Mutations in an antibody Fv modelled against bacteriophage protein gp37

The starting design is an antibody Fv whose heavy (HC) and light (LC) variable domains sit against a largely helical surface of bacteriophage protein gp37, from Eubacteriales. All structures and binding effects described here are computed, not measured.

Target sequence, possibly one domain of the protein: MLESINIRPYLAQYHDCIEEVTCGGESGEEARICDYAWILNTMMQCVEYNVSFHFKQTGAKFKRGNRIYQIDRKDQLTQAMKAGIDFRAVEK

Starting design: VH: QVQLQESGPGLVKPSQTLSLSCTVSGGSISDSEGFWSWIRQYPGKGLEWIGYIVLRGFPIYNPSLKSRITISQHTSENQFSLKLNSVTVADTAVYYCARNGDGGIFDRALAIWGQGTMVTVSS VL: QSVLTQPPSASGSPGQSVTISCTGTSSDDDDYDPVSWYQHHPGKAPKLIISEDNKRPSGVPDRFSGSKSGNTASLTVSGLQAEDEAEYYCSSDGPNLLTVFGGGTKLTVL

Predicted structure:
């Protein structure tokens, strides 16, 4: 099970070197649950440091609120794209 | 079922600050997946997105209004607020608060709306 | 900053179908923007009728349908009824975390 990740120390030190942070869930039958709140938290940290953020895929098991979704492999990329939470860093 | 209600003054003088609150019931403003939004409609014109606040009070604003907007989360009152500085007649509008629904996994579409509150900016 | 262009008006007779276009949406990599449609009767709150390009929320009649091809989204209202007379707005949800509304289309039922 994924937990919220604090990447601020790495963004604070390395944001000029980092082109993009990519997040996603695990595919396959043994996939751990990916929580939408954790994806959103990572997105916000990237916006804070003006680093591009890409939500690549949901993974096979995806949690939103109290619901856990099982997402077929063919849909994991397109569903993440439809979330509309990608961020492209603004040129300085 | 989340419900939203706008409150605030109906009349504001030019150059003053417009302040509105949105009271959340049937749910929590602390919902980490909520996009808590403000939208307005000038009479005879279309809808204009003002901004939203997400996860721990992180705001995203319409670039055309960004310099005058503050959206804040007030967890103890289960509310979120809009402040719009230096208003003019052009800010006369119906103001709505809204939130995304849970119709899909990633639904950012605004399924939940308050009833709206008319704000007139006039001398 | 995205601009969504809708025709300012549309009309049809009861029982006919009307399609309202919304141009300027994105489906490119890193720029995919899901589209929503709202129905707005004056004096009421806007009502979500389509989300994620083509999904109908519970309670929305199946005569409302959405589609997206290239940079154009479309709302089709079939079997027009008098109550469908309203303003219709498309919205792009997600252009770099922003939300953008189209200019709106006033649908008249003749």
């Amino acid at each position: 099970m994924l937990e919220s990740i604090n990447i601020r120390p790495y963004l604070a030190q390395y944001h000029d070197c980092i082109e993009e942070v990519t997040c996603g869930g695990e595919s396959g039958e043994e996939a751990r649950i990916c929580d939408y709140a954790w994806i959103l938290n990572t997105m916000m940290q990237c916006v804070e440091y003006n680093v591009s953020f890409h939500f690549k895929q949901t993974g096979a098991k995806f949690k939103r609120g109290n619901r856990i979704y099982q997402i077929d492999r063919k849909d994991q990329l397109t569903q993440a794209m439809k979330a509309g939470i990608d961020f492209r860093a603004v040129e300085k | 079922q989340v419900q939203l209600q706008e409150s605030g003054p109906g009349l504001v003088k030019p150059s003053q600050t417009l302040s509105l609150s949105c009271t959340v019931s049937g749910g929590s403003i602390s919902d980490s997946e909520g996009f808590w939004s403000w939208i307005r409609q000038y009479p005879g014109k279309g809808l204009e997105w003002i901004g939203y606040i997400v996860l721990r009070g992180f705001p995203i604003y319409n670039p055309s209004l960004k310099s005058r907007i503050t959206i804040s989360q007030h967890t103890s009152e289960n509310q979120f607020s809009l402040k719009l500085n230096s208003v003019t007649v052009a800010d006369t509008a119906v103001y709505y608060c809204a939130r995304n629904g849970d119709g899909g996994i990633f639904d950012r579409a605004l399924a939940i709306w308050g009833q709206g509150t008319m704000v007139t900016v006039s001398s | 900053q995205s601009v969504l262009t809708q025709p300012p008006s549309a009309s049809g007779s009861p029982g006919q179908s009307v399609t309202i276009s919304c141009t300027g949406t994105s489906s490119d990599d890193d720029d995919y923007d899901p589209v929503s449609w709202y129905q707005h009767h004056p004096g009421k709150a806007p009502k979500l009728i389509i989300s994620e390009d083509n999904k109908r929320p519970s309670g929305v009649p199946d005569r409302f349908s959405g589609s997206k091809s290239g940079n154009t989204a479309s709302l089709t209202v079939s079997g027009l009824q008098a109550e469908d007379e309203a303003e219709y707005y498309c919205s792009s949800d997600g252009p770099n975390l922003l939300t953008v509304f189209g200019g709106g289309t006033k649908l008249t039922v003749l």

Numbering is sequential along each chain. Binder residues are marked HC or LC, and unmarked residues belong to the target. CDR-H3 lies against Tyr36, Phe62, Arg64 and their neighbours, while CDR-H1 approaches Tyr36 and Arg64. CDR-H2 covers the helix from Leu40 to Val47, and the LC reaches Met43, Met81 and the loop from Ile85 to Arg88.

1. HC S32I replaces a CDR-H1 serine that grazes Ala37 and Leu40. This binder is a weaker predicted hit than the starting design, which remains the working design. Its pose is uncertain, but a branched side chain may crowd the helix.

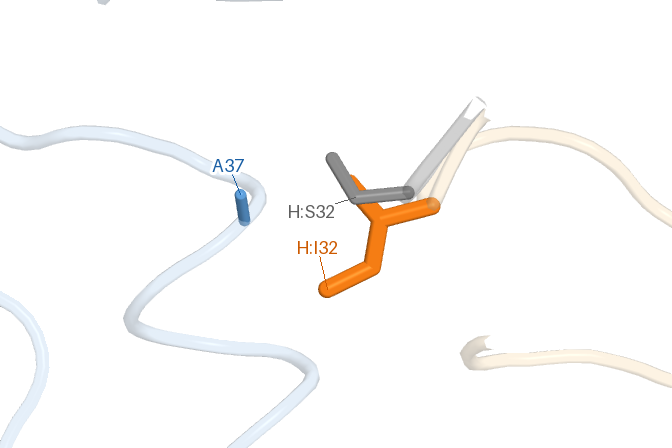
HC S32I near target Ala37, with the old side chain in gray, the new one in orange and the target in blue. Throughout, dashed lines are the polar contacts of just the one model drawn; the discussion ignores those that don't recur across predictions.

2. HC E33H/R108T changes two charged residues. HC Glu33 packs against Tyr36 and Arg64 and hydrogen-bonds to the Gly65 backbone, close to the similarly charged Asp35. HC Arg108, in CDR-H3, bonds to the Gly84 backbone. The pair greatly weakens the predicted association and is dropped. No reliable pose emerges, and neither mutation can be blamed individually.

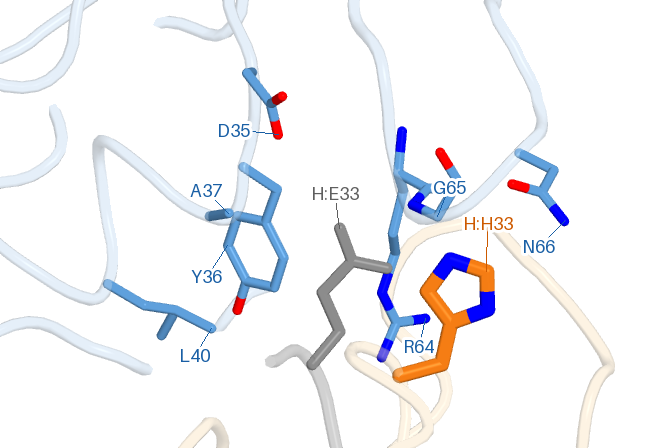
HC E33H with target Asp35, Tyr36, Arg64 and Gly65.

3. HC E33D/F58L shortens the same glutamate and replaces a CDR-H2 phenylalanine resting on Met44 and Val47. Predicted affinity rises, and this becomes the working design. HC Asp33 forms a salt bridge with Arg64 and no longer approaches Asp35, though the Gly65 bond is gone. HC Leu58 packs against Glu48, and HC Leu55 leaves Met44. Better charge pairing is a plausible cause, but the two mutations are not separated.

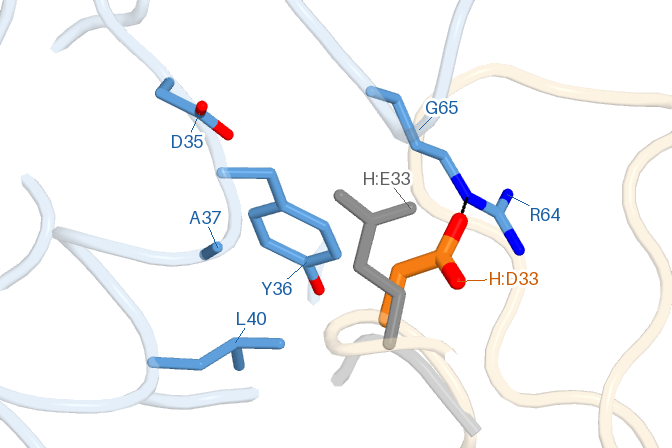
HC E33D with target Asp35, Tyr36, Arg64 and Gly65.

4. LC D93E lengthens a CDR-L3 aspartate that only brushes Gly84. The variant is a weaker predicted hit and is set aside. LC Glu93 finds no lasting contact, so the longer acid may be carrying its charge near the interface without a partner.

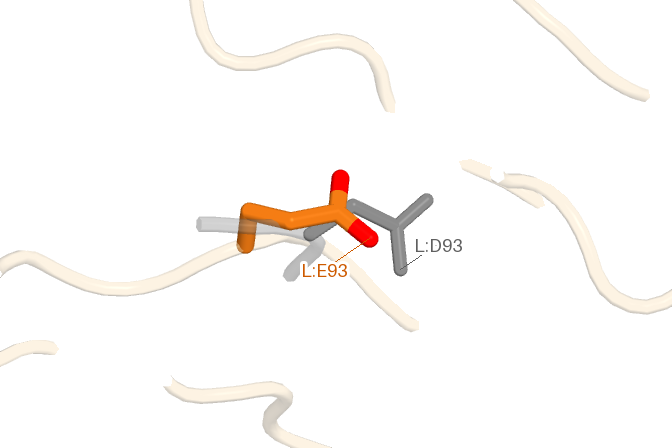
LC D93E, with no target residue near enough to be drawn.

5. HC D33Y/F35Q replaces the aspartate paired with Arg64 and a CDR-H1 phenylalanine lying on Leu40. The modelled association weakens sharply, and both are discarded. The pose is unreliable. Losing the acid, the hydrophobic cover for Leu40, or both could be responsible.

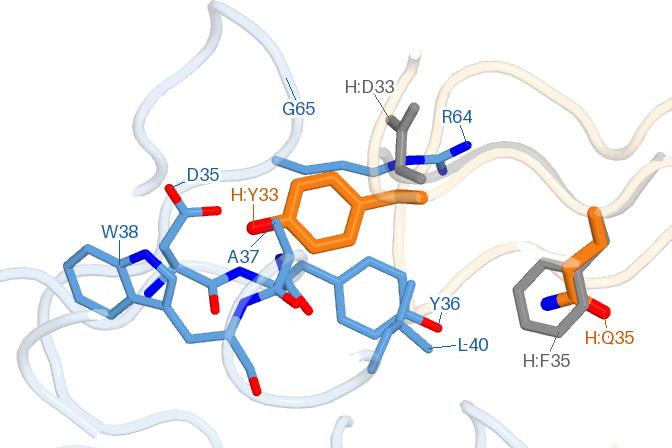
HC D33Y/F35Q laid onto the earlier design's pose, with target Asp35, Tyr36, Leu40 and Arg64.

6. HC V54I enlarges a CDR-H2 valine in marginal contact with Leu40. Predicted affinity stays about level, so the valine is retained. HC Ile54 skims Leu40 and Met43, while HC Phe35 loses Leu40 and LC Leu97 loses Phe87. The added carbon seems to rearrange packing without improving it.

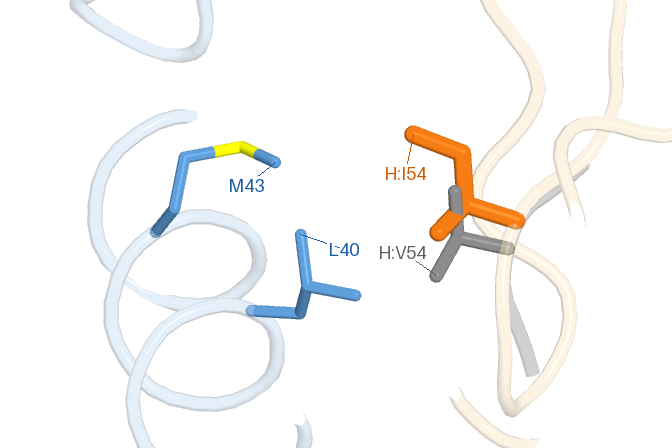
HC V54I with target Leu40 and Met43.

7. LC D93P returns to the aspartate beside Gly84. This binder is a much stronger predicted hit and becomes the working design. The proline itself makes only light contact with Gly84, but HC Val54 now packs against Met44 and LC Tyr32 against Thr78, while HC Asp33 leaves Tyr36. Proline may help by stiffening CDR-L3, removing an unpaired charge, or both.

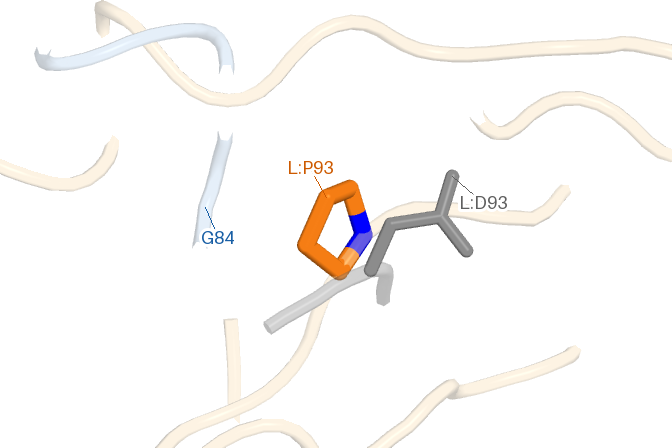
LC D93P with target Gly84.

8. LC N96W replaces a CDR-L3 asparagine that packs against Phe87 and Arg88 and bonds to the Arg88 backbone. The mutation greatly weakens the predicted association and is rejected. LC Trp96 keeps the bond and Phe87, exchanging Arg88 packing for Val90. Elsewhere, contacts form with Tyr36, Leu40 and Lys82 but lapse with Met44, Ile71 and Thr78. The large ring may shift the Fv's seating, although the contacts do not fully explain the loss.

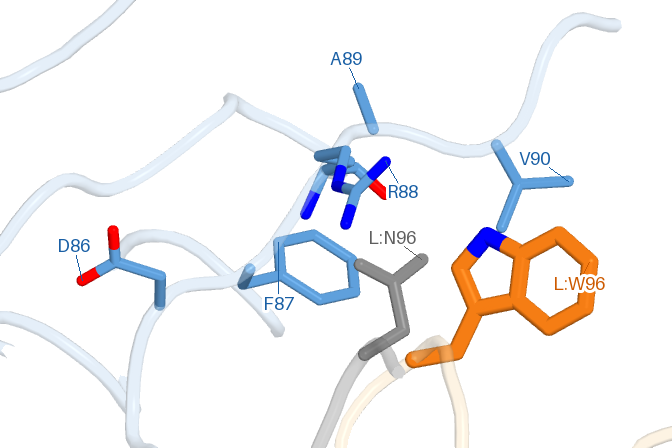
LC N96W with target Phe87, Arg88 and Val90.

9. LC L97R alters the adjacent leucine, which lies against Met43, Ile85 and Phe87. Predicted affinity falls steeply, so the leucine stays. LC Arg97 still reaches Met43 and Ile85 but loses Phe87, and HC Ile105 loses Ile71. This hydrophobic patch probably accommodates a charge poorly.

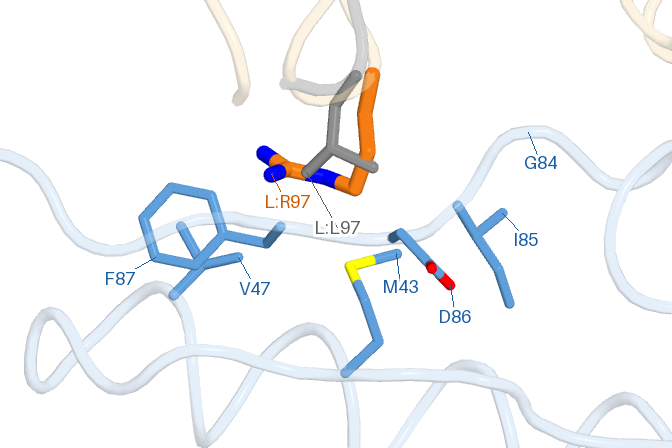
LC L97R with target Met43, Ile85 and Phe87.

10. HC N100H changes a CDR-H3 asparagine at the edge of Arg64. The variant is a weaker predicted hit and is not kept. HC His100 has no stable target contact. HC Ser32 leaves Ala37, HC Leu58 moves from Glu48 to Met44, HC Arg108 gains a bond to the Ala83 backbone, and HC Arg99 moves away from the like charge of Arg64. These mixed changes offer no clear explanation.

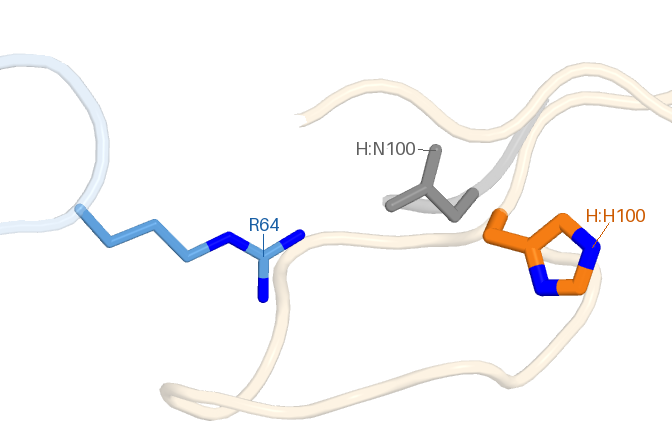
HC N100H with target Arg64.

11. HC Y52F removes the hydroxyl from a CDR-H2 tyrosine that has no persistent target contact. The predicted association is essentially unaltered, and the working design stands. HC Phe52 is equally unengaged, although LC Leu97 loses Phe87. The hydroxyl appears to matter little.

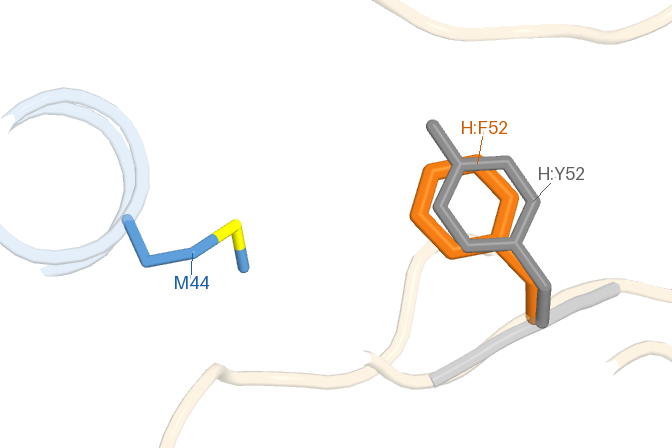
HC Y52F with target Met44.

12. LC Y32D replaces the CDR-L1 tyrosine resting on Thr78 and Met81. Predicted affinity falls markedly, and the tyrosine is kept. LC Asp32 only skims Met81 and Lys82, forming no salt bridge with the lysine. A short acid probably cannot replace the ring's broad packing against this helix.

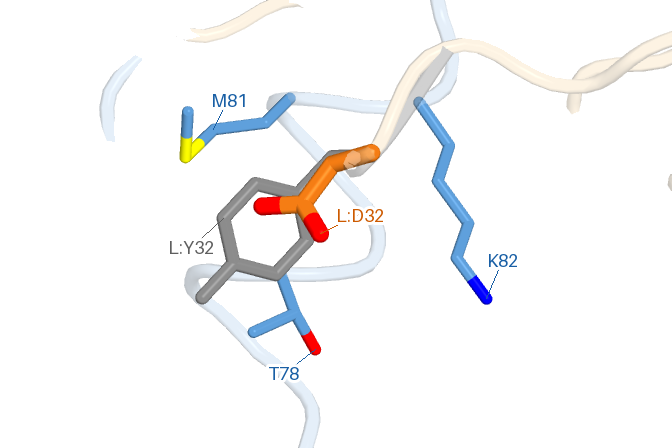
LC Y32D with target Thr78, Met81 and Lys82.

13. LC N96D puts an acid in place of the amide that contacts Phe87 and Arg88. This binder is a much weaker predicted hit and is discarded. The Arg88 backbone bond survives, but packing against both residues disappears, and HC Val54 shifts from Met44 to Leu40. A negative charge may be unwelcome near Asp86. With variant 8, this suggests the site suits a compact, neutral side chain.

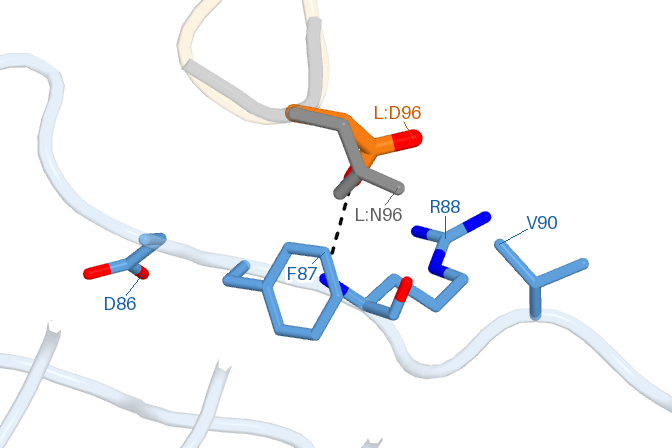
LC N96D with target Asp86, Phe87 and Arg88.

14. HC F106T replaces a CDR-H3 phenylalanine surrounded by Tyr36, Phe55, Thr58, Phe62, Gln79 and Ala83. The mutation strengthens the predicted association and joins the working design. HC Thr106 still packs against Tyr36, Phe62 and Ala83, and hydrogen-bonds to both the side chain and backbone of Gln79. HC Ile105 gains packing against Gln79 but loses its backbone bond to Arg64, while HC Arg108 adds a bond to the Ala83 backbone. The new polar interactions apparently outweigh the lost aromatic surface.

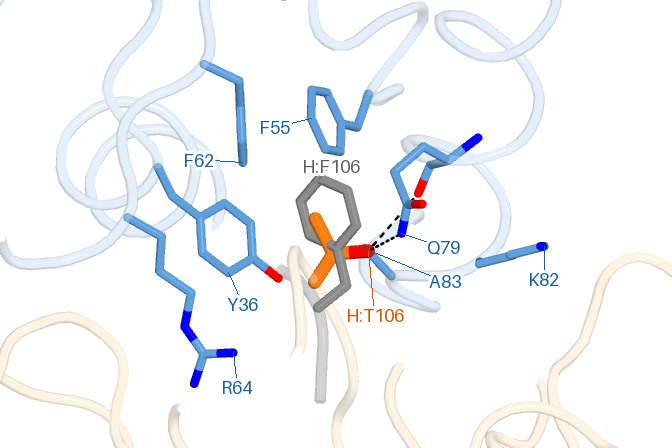
HC F106T with target Tyr36, Phe55, Phe62, Gln79 and Ala83.

15. HC I105V trims the CDR-H3 isoleucine that meets Phe62, Tyr69, Ile71 and Gln79. Predicted affinity stays roughly level, and the isoleucine remains. HC Val105 reaches the same residues, though HC Arg108 loses its Gly84 bond. Either branched hydrophobic side chain seems adequate.

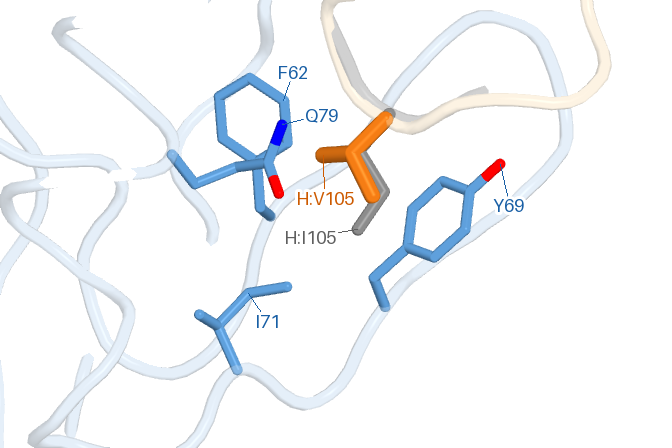
HC I105V with target Phe62, Tyr69, Ile71 and Gln79.

16. HC D33I replaces the aspartate that packs against Arg64 and pairs with its charge. The variant is a far weaker predicted hit and is dropped. HC Ile33 lies against Tyr36 and Leu40 instead. HC Ile105 regains its Arg64 backbone bond and HC Arg99 moves away from that arginine, but HC Ser32 loses Ala37 and HC Thr106 loses a bond to Gln79. The missing salt bridge is the likeliest cause, consistent with variants 2 and 5, which also remove this acid.

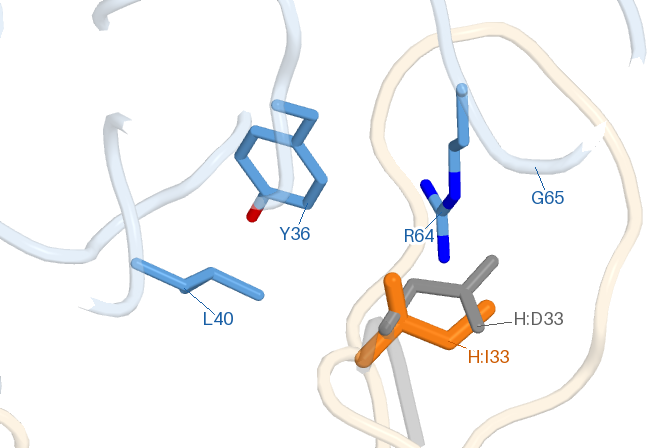
HC D33I with target Tyr36, Leu40 and Arg64.

17. HC I105N/R108S replaces the isoleucine against Phe62, Tyr69, Ile71 and Gln79, along with the arginine bonded to the Ala83 and Gly84 backbones. The pair severely weakens the predicted association and is rejected. The Fv adopts a different pose, with HC Asn105 brushing Ala37, Leu40 and Asn41 and HC Ser108 making no lasting contact. CDR-H3 probably loses its anchorage, though the share of each mutation is unknown.

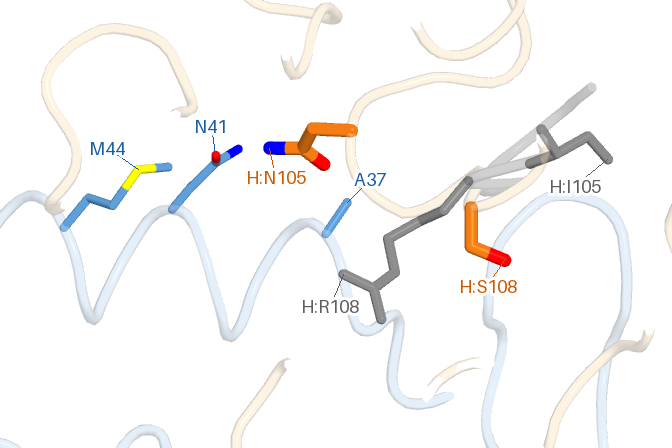
HC I105N/R108S with target Ala37, Asn41 and Met44, the old binder being laid onto the new pose.

The best design overall is variant 14, which carries HC E33D/F58L/F106T and LC D93P. It has a confidently modelled interface and is predicted to bind far better than the starting design.

Final design: VH: QVQLQESGPGLVKPSQTLSLSCTVSGGSISDSDGFWSWIRQYPGKGLEWIGYIVLRGLPIYNPSLKSRITISQHTSENQFSLKLNSVTVADTAVYYCARNGDGGITDRALAIWGQGTMVTVSS VL: QSVLTQPPSASGSPGQSVTISCTGTSSDDDDYDPVSWYQHHPGKAPKLIISEDNKRPSGVPDRFSGSKSGNTASLTVSGLQAEDEAEYYCSSPGPNLLTVFGGGTKLTVL

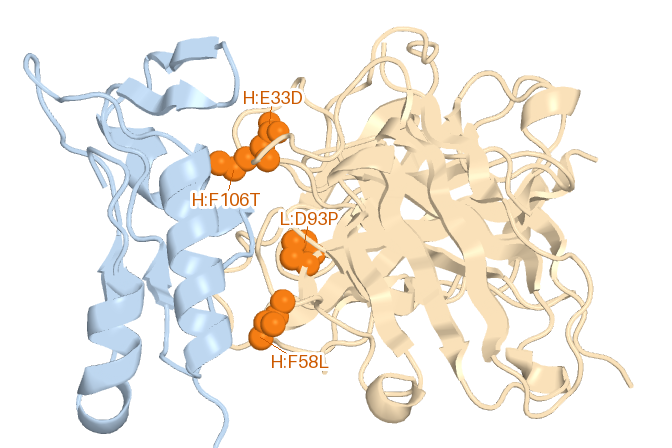
The final complex, with the target in pale blue, the binder in pale orange and side chains that differ from the start as orange spheres.

Against this target, the predictions favor a short acid at HC 33 to pair with Arg64, which also bonds to the CDR-H3 backbone. They favor isoleucine or valine at HC 105 against Phe62, Tyr69 and Ile71, and threonine at HC 106 to hydrogen-bond with Gln79. HC Phe35 on Leu40 and HC Arg108 on the Ala83 and Gly84 backbones appear worth keeping, though neither is changed alone. In the LC, the preferred residues are tyrosine at 32 over Thr78 and Met81, proline at 93, a neutral asparagine at 96 beside Phe87 and Arg88, and leucine at 97 against Met43, Ile85 and Phe87. Conservative changes at HC 52 and 54 make little difference. The predictions argue against removing the acid at HC 33, placing charges at these LC positions, or adding bulk at HC 32, HC 100 or LC 96.